The target is an HU domain-containing protein.

Target sequence: MSDKKDLSIYIEAIKARFAMTDDENKATHKLSTKEVADAINELNPSCAASAQDVYDAMFEAGFVFRAPRGTSGLRFKWLLIEK

Starting nanobody, the binder (both chains are numbered sequentially): EVQLVESGGGLVQAGDSLRLSCTASGRTSLFKFVAWFRQAPGKEREFVSVIVVAQGTTDYADSVRGRFSISADSAKNTVYLQMNSLKPEDTAVYYCAVLPASAFDTGIGPNVQAHWGQGTQVTVSS

The two are predicted to dock like this:
């Protein structure tokens, strides 16, 4: 069983600014997993967070990962409401 | 290494339904992002549907939206594709694929890095 990378400090920072939503119409921000990973790795390049690491951390924190309306497959985004 | 076995294909009439299954064995911890693709003779492999198994969230190609439904039974390491109101245009080999999380950043592409099954033939006669 592989260990998960600990991204909790970055997830806490996200939760301080954003709430989760399952309603695309209420979301103020729709971020790709890559955008979240890039932001983390820019702050701490030695973290080397992968898309899988970010997906696991965001999912465990309760954020919703969904395809936006009007796009076809594989372009899922994290739905966020700015506080 | 994950192995994927598709089943449930066959010959049916236009308007009929079929249910495809994709069962994973081996390294089933990889069975998190599961998609169906299809390839008709003389055409490129195209995206059909995807499910994020843990969240149950799904998406579909426009050509099948409203007719096909993807679902998962994570206890059985199995994903299903329910195909209703079948048309001759749905005739293809259907492939199950396990995708990396990074695939969701790039959208539909023929070069998606995936673990592929061997495929199951679906033939819809008029």
């Amino acid at each position: 069983m592989s260990d998960k990378k600990d991204l909790s400090i970055y997830i806490e920072a996200i939760k301080a600014r954003f709430a989760m939503t399952d309603d695309e119409n209420k979301a103020t921000h729709k971020l790709s997993t890559k955008e979240v990973a890039d932001a983390i790795n820019e702050l701490n390049p030695s973290c080397a967070a992968s898309a899988q690491d970010v997906y696991d951390a965001m999912f465990e924190a309760g954020f919703v990962f969904r395809a936006p309306r009007g796009t076809s497959g594989l372009r899922f985004k994290w739905l966020l409401i700015e506080k | 290494e994950v192995q994927l076995v598709e089943s449930g294909g066959g010959l049916v009439q236009a308007g009929d339904s079929l249910r495809l299954s994709c069962t994973a064995s081996g390294r089933t911890s990889l069975f998190k992002f599961v998609a169906w693709f299809r390839q008709a003779p003389g055409k490129e492999r195209e995206f059909v549907s995807v499910i994020v198994v843990a969240q149950g969230t799904t998406d579909y190609a426009d050509s099948v939206r409203g007719r096909f439904s993807i679902s998962a039974d994570s206890a059985k390491n199995t994903v299903y594709l329910q195909m209703n109101s079948l048309k001759p245009e749905d005739t293809a080999v259907y492939y199950c694929a396990v995708l990396p999380a990074s695939a969701f950043d790039t959208g539909i592409g023929p070069n998606v890095q995936a673990h592929w099954g061997q495929g199951t033939q679906v033939t819809v006669s008029s």

Every structure and outcome described here comes from computational prediction, not from measurement.

What happens when the binder receives Lys32 to His and Phe33 to Thr in CDR1, plus Gln55 to Phe in CDR2?

Result: The candidate is far less likely to bind, by the model, and the starting design remains the parent. No reliable complex is predicted. In the parent, Lys32 grazes target Gln52 and Asp56, Phe33 rests on target Tyr55, and Gln55 lies against target Phe59 while hydrogen-bonding to the backbone of target Phe63 and Phe65. A phenylalanine side chain cannot make those bonds, and threonine offers much less surface than a ring. Either loss could matter.

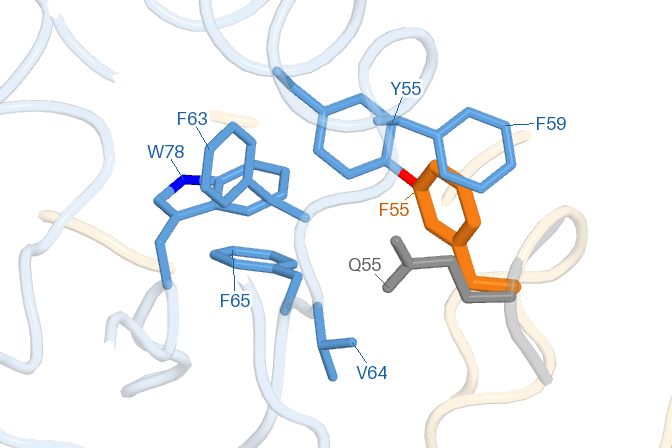
Gln55 to Phe, overlaid on the parent's pose near target Phe59, Phe63 and Phe65, with the old side chain gray, the new one orange and target residues blue. In every panel, a dashed line is a polar contact in that particular model; the text goes by what most predictions agree on, which may be fewer bonds.

How does Gln55 to Phe fare alongside Phe33 to Trp and, in CDR3, Ile108 to Asp?

Result: The combination is predicted to be severely damaging and is dropped. Again the model cannot place the binder with confidence. Besides removing the amide of Gln55, it enlarges the ring that met target Tyr55 and puts a charge where Ile108 lay against target Gly73. Burying a carboxylate is usually costly, but the three effects cannot be separated.

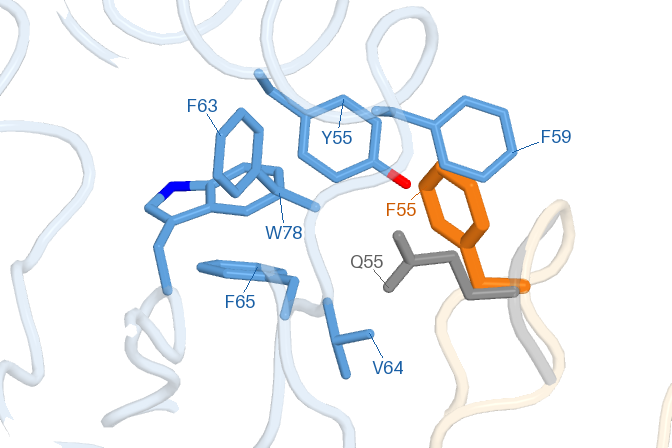
Gln55 to Phe, superimposed on the parent's pose beside target Phe59, Phe63 and Phe65.

What does Ser102 to Tyr, in CDR3, do on its own?

Result: It is predicted to impair binding greatly, so the parent stays. Ser102 only brushes target Ala51, yet the candidate has no dependable pose. That light contact does not explain the result. A large ring may not fit here, or it may alter the shape of the loop.

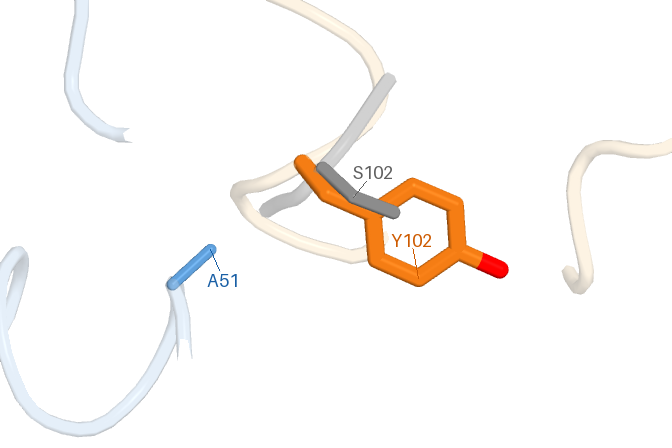
Ser102 to Tyr, with target Ala51.

What follows from Val50 to Ser in CDR2 together with Ile108 to Val?

Result: By the model, binding becomes much less likely, and neither mutation is kept. No convincing arrangement of the two chains emerges. The parent's Val50 sits against target Leu74 and Phe76, and its Ile108 against target Gly73. Both mutations remove nonpolar surface, which may leave this hydrophobic patch poorly covered.

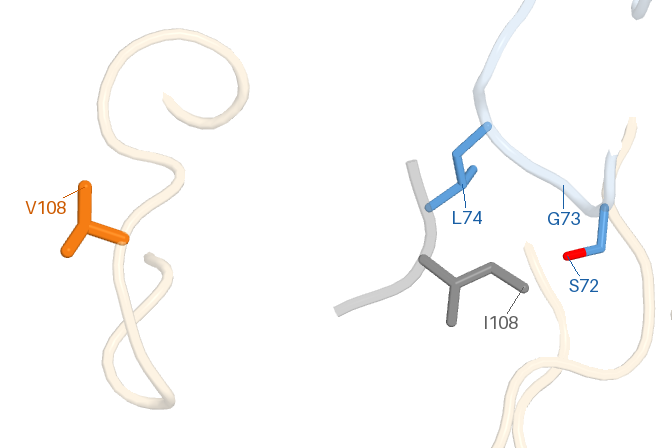
Ile108 to Val, laid onto the parent's pose by target Ser72, Gly73 and Leu74.

What is the effect of pairing Phe33 to Trp with Phe104 to Leu in CDR3?

Result: The modelled interface deteriorates sharply, and the pair is discarded. The binder's position becomes uncertain. Phe104 had nestled among target Phe65, Leu74 and Phe76, and the shorter, branched leucine may fit that cluster poorly. Tryptophan could equally be too bulky beside target Tyr55.

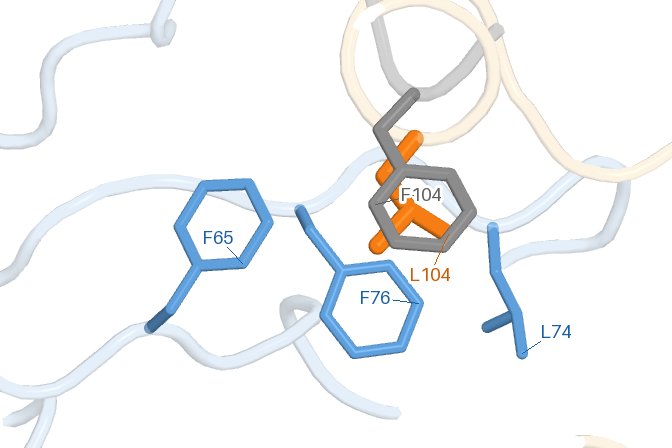
Phe104 to Leu, among target Phe65, Leu74 and Phe76.

How does the binder respond to Lys32 to Tyr, Phe33 to Tyr and Val50 to Phe?

Result: These mutations are predicted to be very damaging, leaving the starting design as parent. No trustworthy pose is found. The candidate loses a positive charge near target Asp56, adds a hydroxyl to the ring facing target Tyr55, and puts a ring where a compact valine met target Leu74 and Phe76. Crowding is a plausible cause.

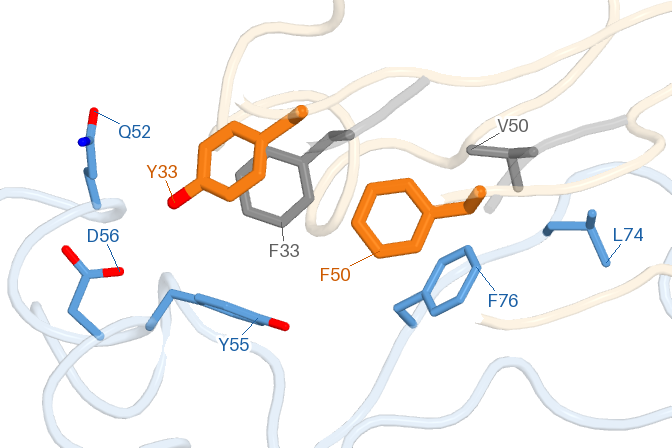
Phe33 to Tyr and Val50 to Phe, near target Tyr55, Leu74 and Phe76.

What comes of the single mutation Thr57 to Ser in CDR2?

Result: The modelled interface improves greatly, and this candidate becomes the parent. Serine retains threonine's hydrogen bond to the backbone of target Phe65 and now also touches target Phe76. Nearby, binder Asp59 gains a bond to the backbone of target Leu74. Binder Leu99 loses contact with that leucine, and binder Asp105 loses its bond to the backbone of target Thr33. Removing a methyl group while keeping the hydroxyl probably lets CDR2 settle more comfortably.

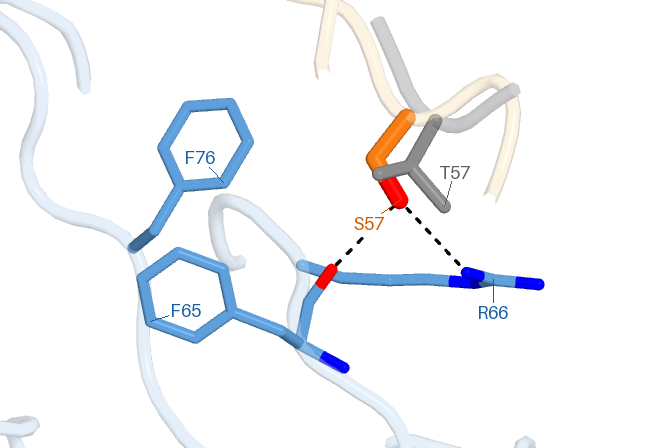
Thr57 to Ser, beside target Phe65, Arg66 and Phe76.

Now take Val52 to Leu and Ser57 to Asn, both in CDR2: what happens?

Result: The candidate is much less likely to bind, by the model, so the Ser57 parent stands. Leu52 keeps valine's contacts with target Phe65 and Phe76 but loses target Tyr55. Asn57 still bonds to the backbone of target Phe65 but no longer touches target Phe76. Binder Asp59 loses its contact with target Ala67 and its bond to target Leu74, and gains at binder Phe47, Leu99 and Asp105 do not compensate. The larger side chains may push CDR2 out of position.

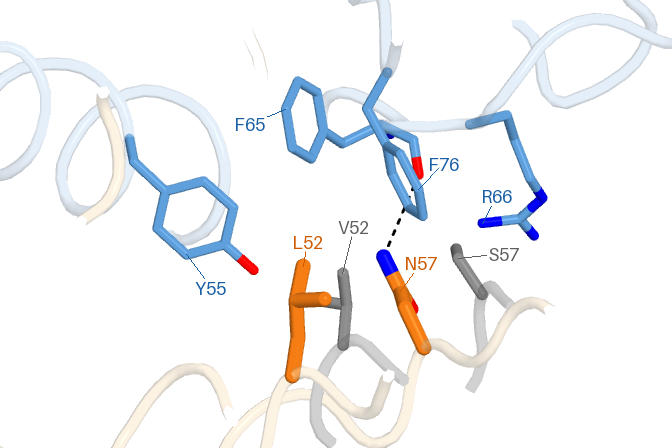
Val52 to Leu and Ser57 to Asn, with target Tyr55, Phe65 and Phe76.

What do Phe104 to Met and Val112 to Ile, both in CDR3, bring?

Result: The pair is predicted to be advantageous and is carried forward. Met104 gives up the ring's contact with target Leu74 but stays against target Phe65 and Phe76, and its backbone now hydrogen-bonds to that of target Arg75 and Phe76. Ile112 just reaches target Leu74, whereas valine had no lasting contact. Binder Phe47 and Leu99 gain contacts with target Gly73 and Leu74 respectively, while the Ser57 and Asp59 contacts that arrived with Thr57 to Ser disappear. Flexible methionine may let the backbones approach each other, though neither mutation is tested alone.

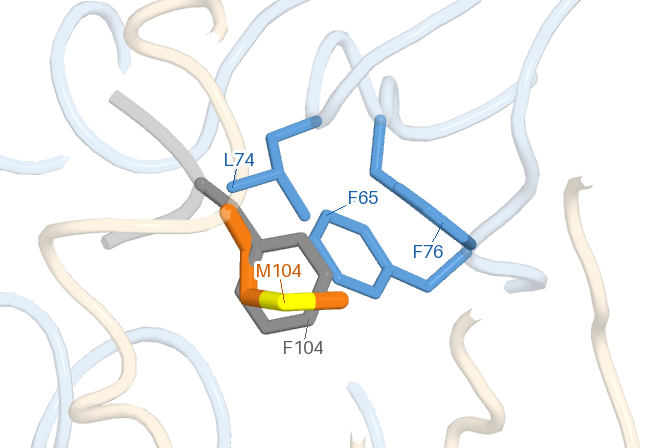
Phe104 to Met, next to target Phe65, Leu74 and Phe76.

What about the CDR3 mutations Ala103 to Thr and Asp105 to Gln?

Result: They are predicted to impair binding and are not adopted. Thr103, like alanine, only skims target Leu74. Gln105 keeps aspartate's bonds to the backbone of target Thr33 and Lys34 but loses the hydrogen bond and close contact with target Ser32. Binder Met104 also loses its backbone bond to target Arg75. Target Thr33 and Lys34 lie at the start of a helix, where exposed backbone NH groups typically suit a short, negatively charged partner, so a longer, neutral one may serve less well.

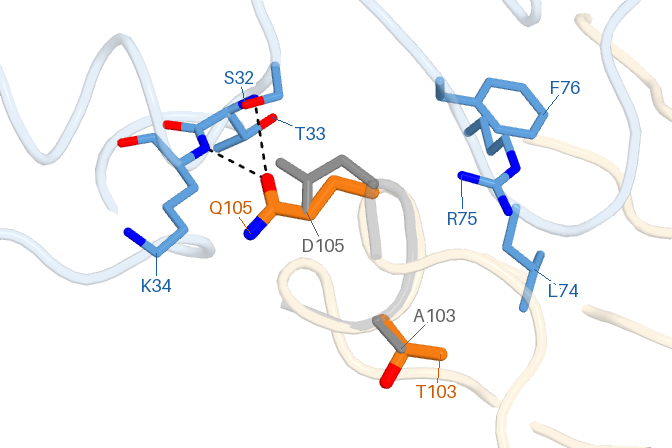
Asp105 to Gln and Ala103 to Thr, near target Ser32, Thr33, Lys34 and Leu74.

How do Thr106 to Ser, Ile108 to Leu and Gly109 to Lys, all in CDR3, turn out?

Result: By the model, the candidate is more likely to bind, and it takes over as parent. Ser106 preserves the backbone bond to target Leu74. Leu108, like isoleucine, bonds backbone to backbone with target Gly73 and lies against target Gly73 and Leu74. Position 109 has no persistent target contact before or after, and binder Asp105 loses a backbone bond to target Leu74. The contacts do not explain the gain, which might come from the loop's own shape preferences.

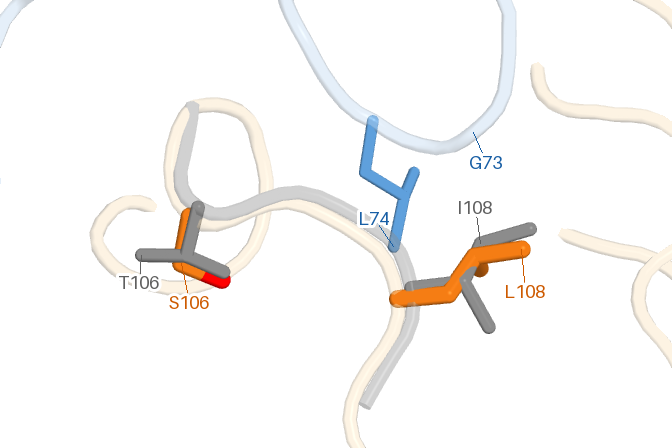
Ile108 to Leu and Thr106 to Ser, alongside target Gly73 and Leu74.

What happens with Met104 to Ile, Asp105 to Glu and Ile112 to Thr?

Result: The modelled interface deteriorates markedly, and the parent is retained. Ile104 reproduces methionine's contacts. Glu105 bonds to target Thr33 and touches target Phe65, but loses the bonds to target Ser32 and the backbone of target Lys34. Thr112 no longer reaches target Leu74. Binder Ser57 gains a bond to target Arg66, while binder Tyr60, Leu99 and Leu108 each lose a contact along target Ser72 to Leu74. Glutamate keeps the charge, so length may matter at 105, although its companions could share the blame.

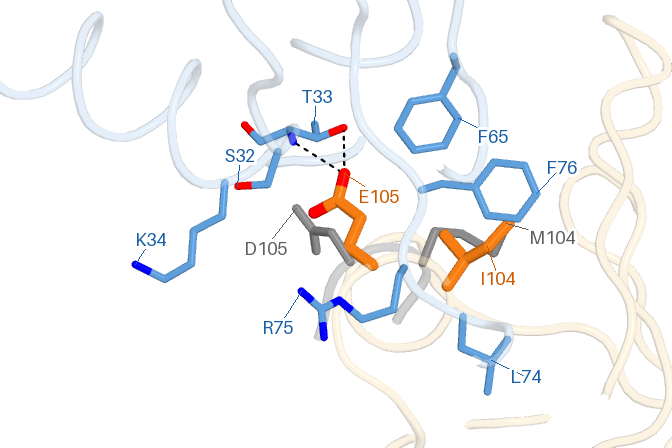
Asp105 to Glu and Met104 to Ile, with target Ser32, Thr33, Lys34, Phe65 and Phe76.

What is the outcome of Phe33 to Tyr combined with Ala101 to Asn and Met104 to Gln in CDR3?

Result: Predicted binding is heavily impaired, and none of the three is kept. The model settles on no clear pose. Each mutation adds polarity at a packing contact: Phe33 on target Tyr55, Ala101 on target Ala51 and Gln52, and Met104 on target Phe65 and Phe76. Glutamine is about as long as methionine, but its amide is probably a poor match for those rings.

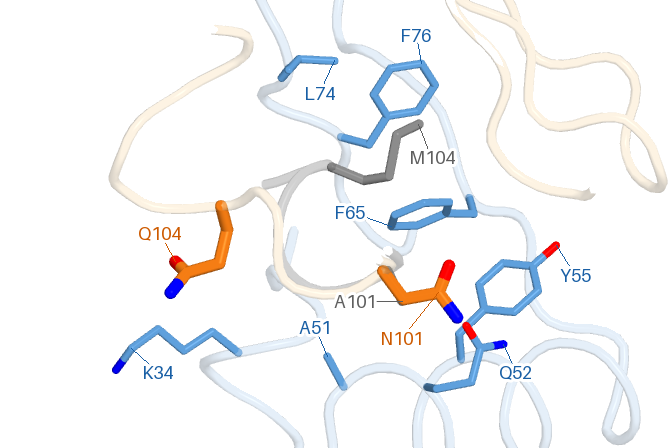
Met104 to Gln and Ala101 to Asn, overlaid on the parent's pose near target Ala51, Gln52, Phe65 and Phe76.

What does Asp105 to Leu do by itself?

Result: This mutation is predicted to be highly damaging, and the parent is unchanged. The complex can no longer be modelled with confidence. Leucine resembles aspartate in shape, but its side chain cannot hydrogen-bond to target Ser32 or the backbone of target Thr33 and Lys34. With nothing else mutated, this is good evidence that the model relies on that polar anchor.

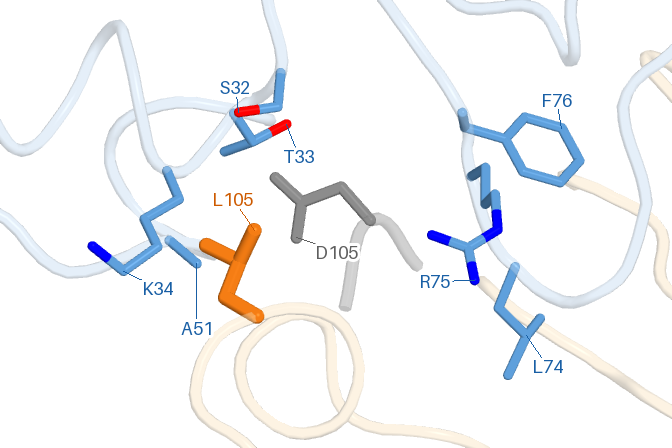
Asp105 to Leu, beside target Ser32, Thr33 and Lys34.

How does a candidate with Val50 to Phe, Ala54 to Lys in CDR2 and Leu108 to Phe fare?

Result: It is far less likely to bind, by the model, and is set aside. Phe50 keeps target Phe76 but loses target Leu74, while Lys54 touches target Phe59 as alanine did. Phe108 merely grazes target Ser72, Gly73 and Leu74, without leucine's backbone bond. Binder Val52 leaves target Phe65 and Phe76, and binder Tyr60 loses its bond to target Ser72. New contacts at binder Ser57 and Met104 do not make up for this. The rings may be wedging the surfaces apart.

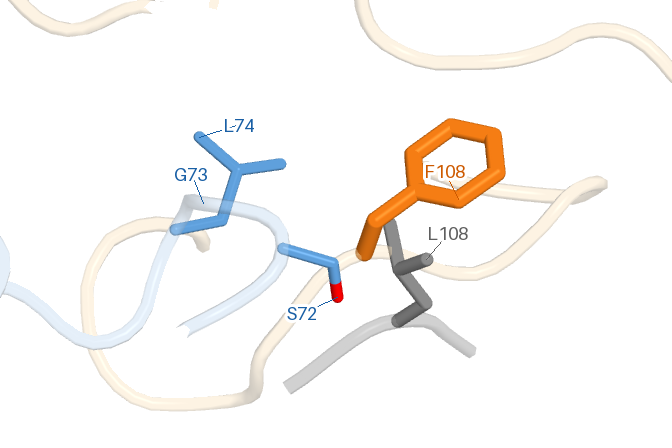
Leu108 to Phe, by target Ser72, Gly73 and Leu74.

What results from Ser57 to Thr, Asp59 to Thr in CDR2 and Asp105 to Ile?

Result: The set is predicted to impair binding severely and is not retained. No credible pose remains. Position 57 regains the threonine that fared worse earlier. Replacing Asp59 removes a carboxylate that lay against target Ala67 and Phe76 and bonded to the backbone of target Gly73. Isoleucine at 105, like leucine, cannot supply the side-chain bonds around target Ser32, which might be damaging enough alone.

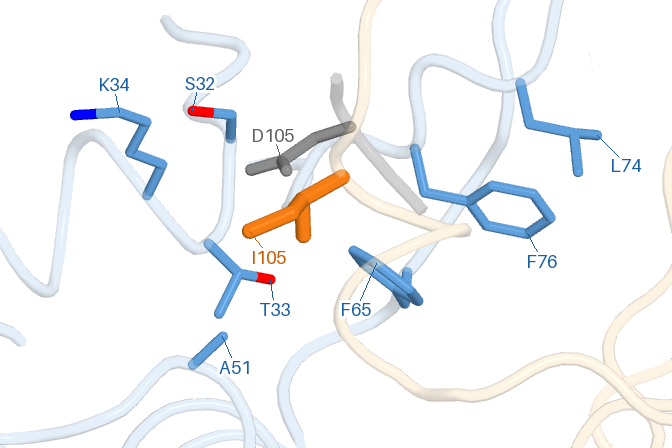
Asp105 to Ile, near target Ser32, Thr33 and Lys34.

The best design overall carries Thr57 to Ser, Phe104 to Met, Thr106 to Ser, Ile108 to Leu, Gly109 to Lys and Val112 to Ile. By the model, it is far more likely to bind than the starting design, and its interface is predicted with confidence.

Final sequence: EVQLVESGGGLVQAGDSLRLSCTASGRTSLFKFVAWFRQAPGKEREFVSVIVVAQGSTDYADSVRGRFSISADSAKNTVYLQMNSLKPEDTAVYYCAVLPASAMDSGLKPNIQAHWGQGTQVTVSS

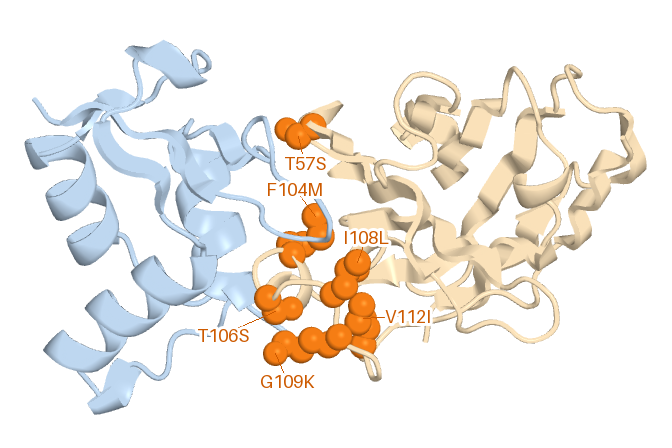
The whole final complex, with the target pale blue, the binder pale orange and side chains that differ from the start shown as orange spheres.

What does this target want from a binder? The predictions favor moderately sized nonpolar side chains around target Phe65, Leu74 and Phe76, supplied by binder Val50, Val52, Leu99, Met104 and Leu108, with the framework's Phe47 alongside. They also favor a CDR3 that pairs backbone to backbone with target Gly73 to Phe76. On the target's helical face, binder Phe33 meets Tyr55, binder Ala54 meets Phe59, binder Ala101 meets Ala51 and Gln52, and binder Lys32 forms a salt bridge with Asp56.

Exposed target backbone calls for well-placed polar side chains: binder Gln55 and Ser57 near target Phe65, binder Asp59 at target Gly73, and binder Asp105 at target Ser32 to Lys34. Single mutations give the clearest advice, with the predictions favoring serine over threonine at 57, aspartate over leucine at 105 and serine over tyrosine at 102. More tentatively, since the evidence comes from combined mutations, they argue against replacing Phe33 or Gln55, lengthening Asp105, and putting rings or polar groups at 50 and 108.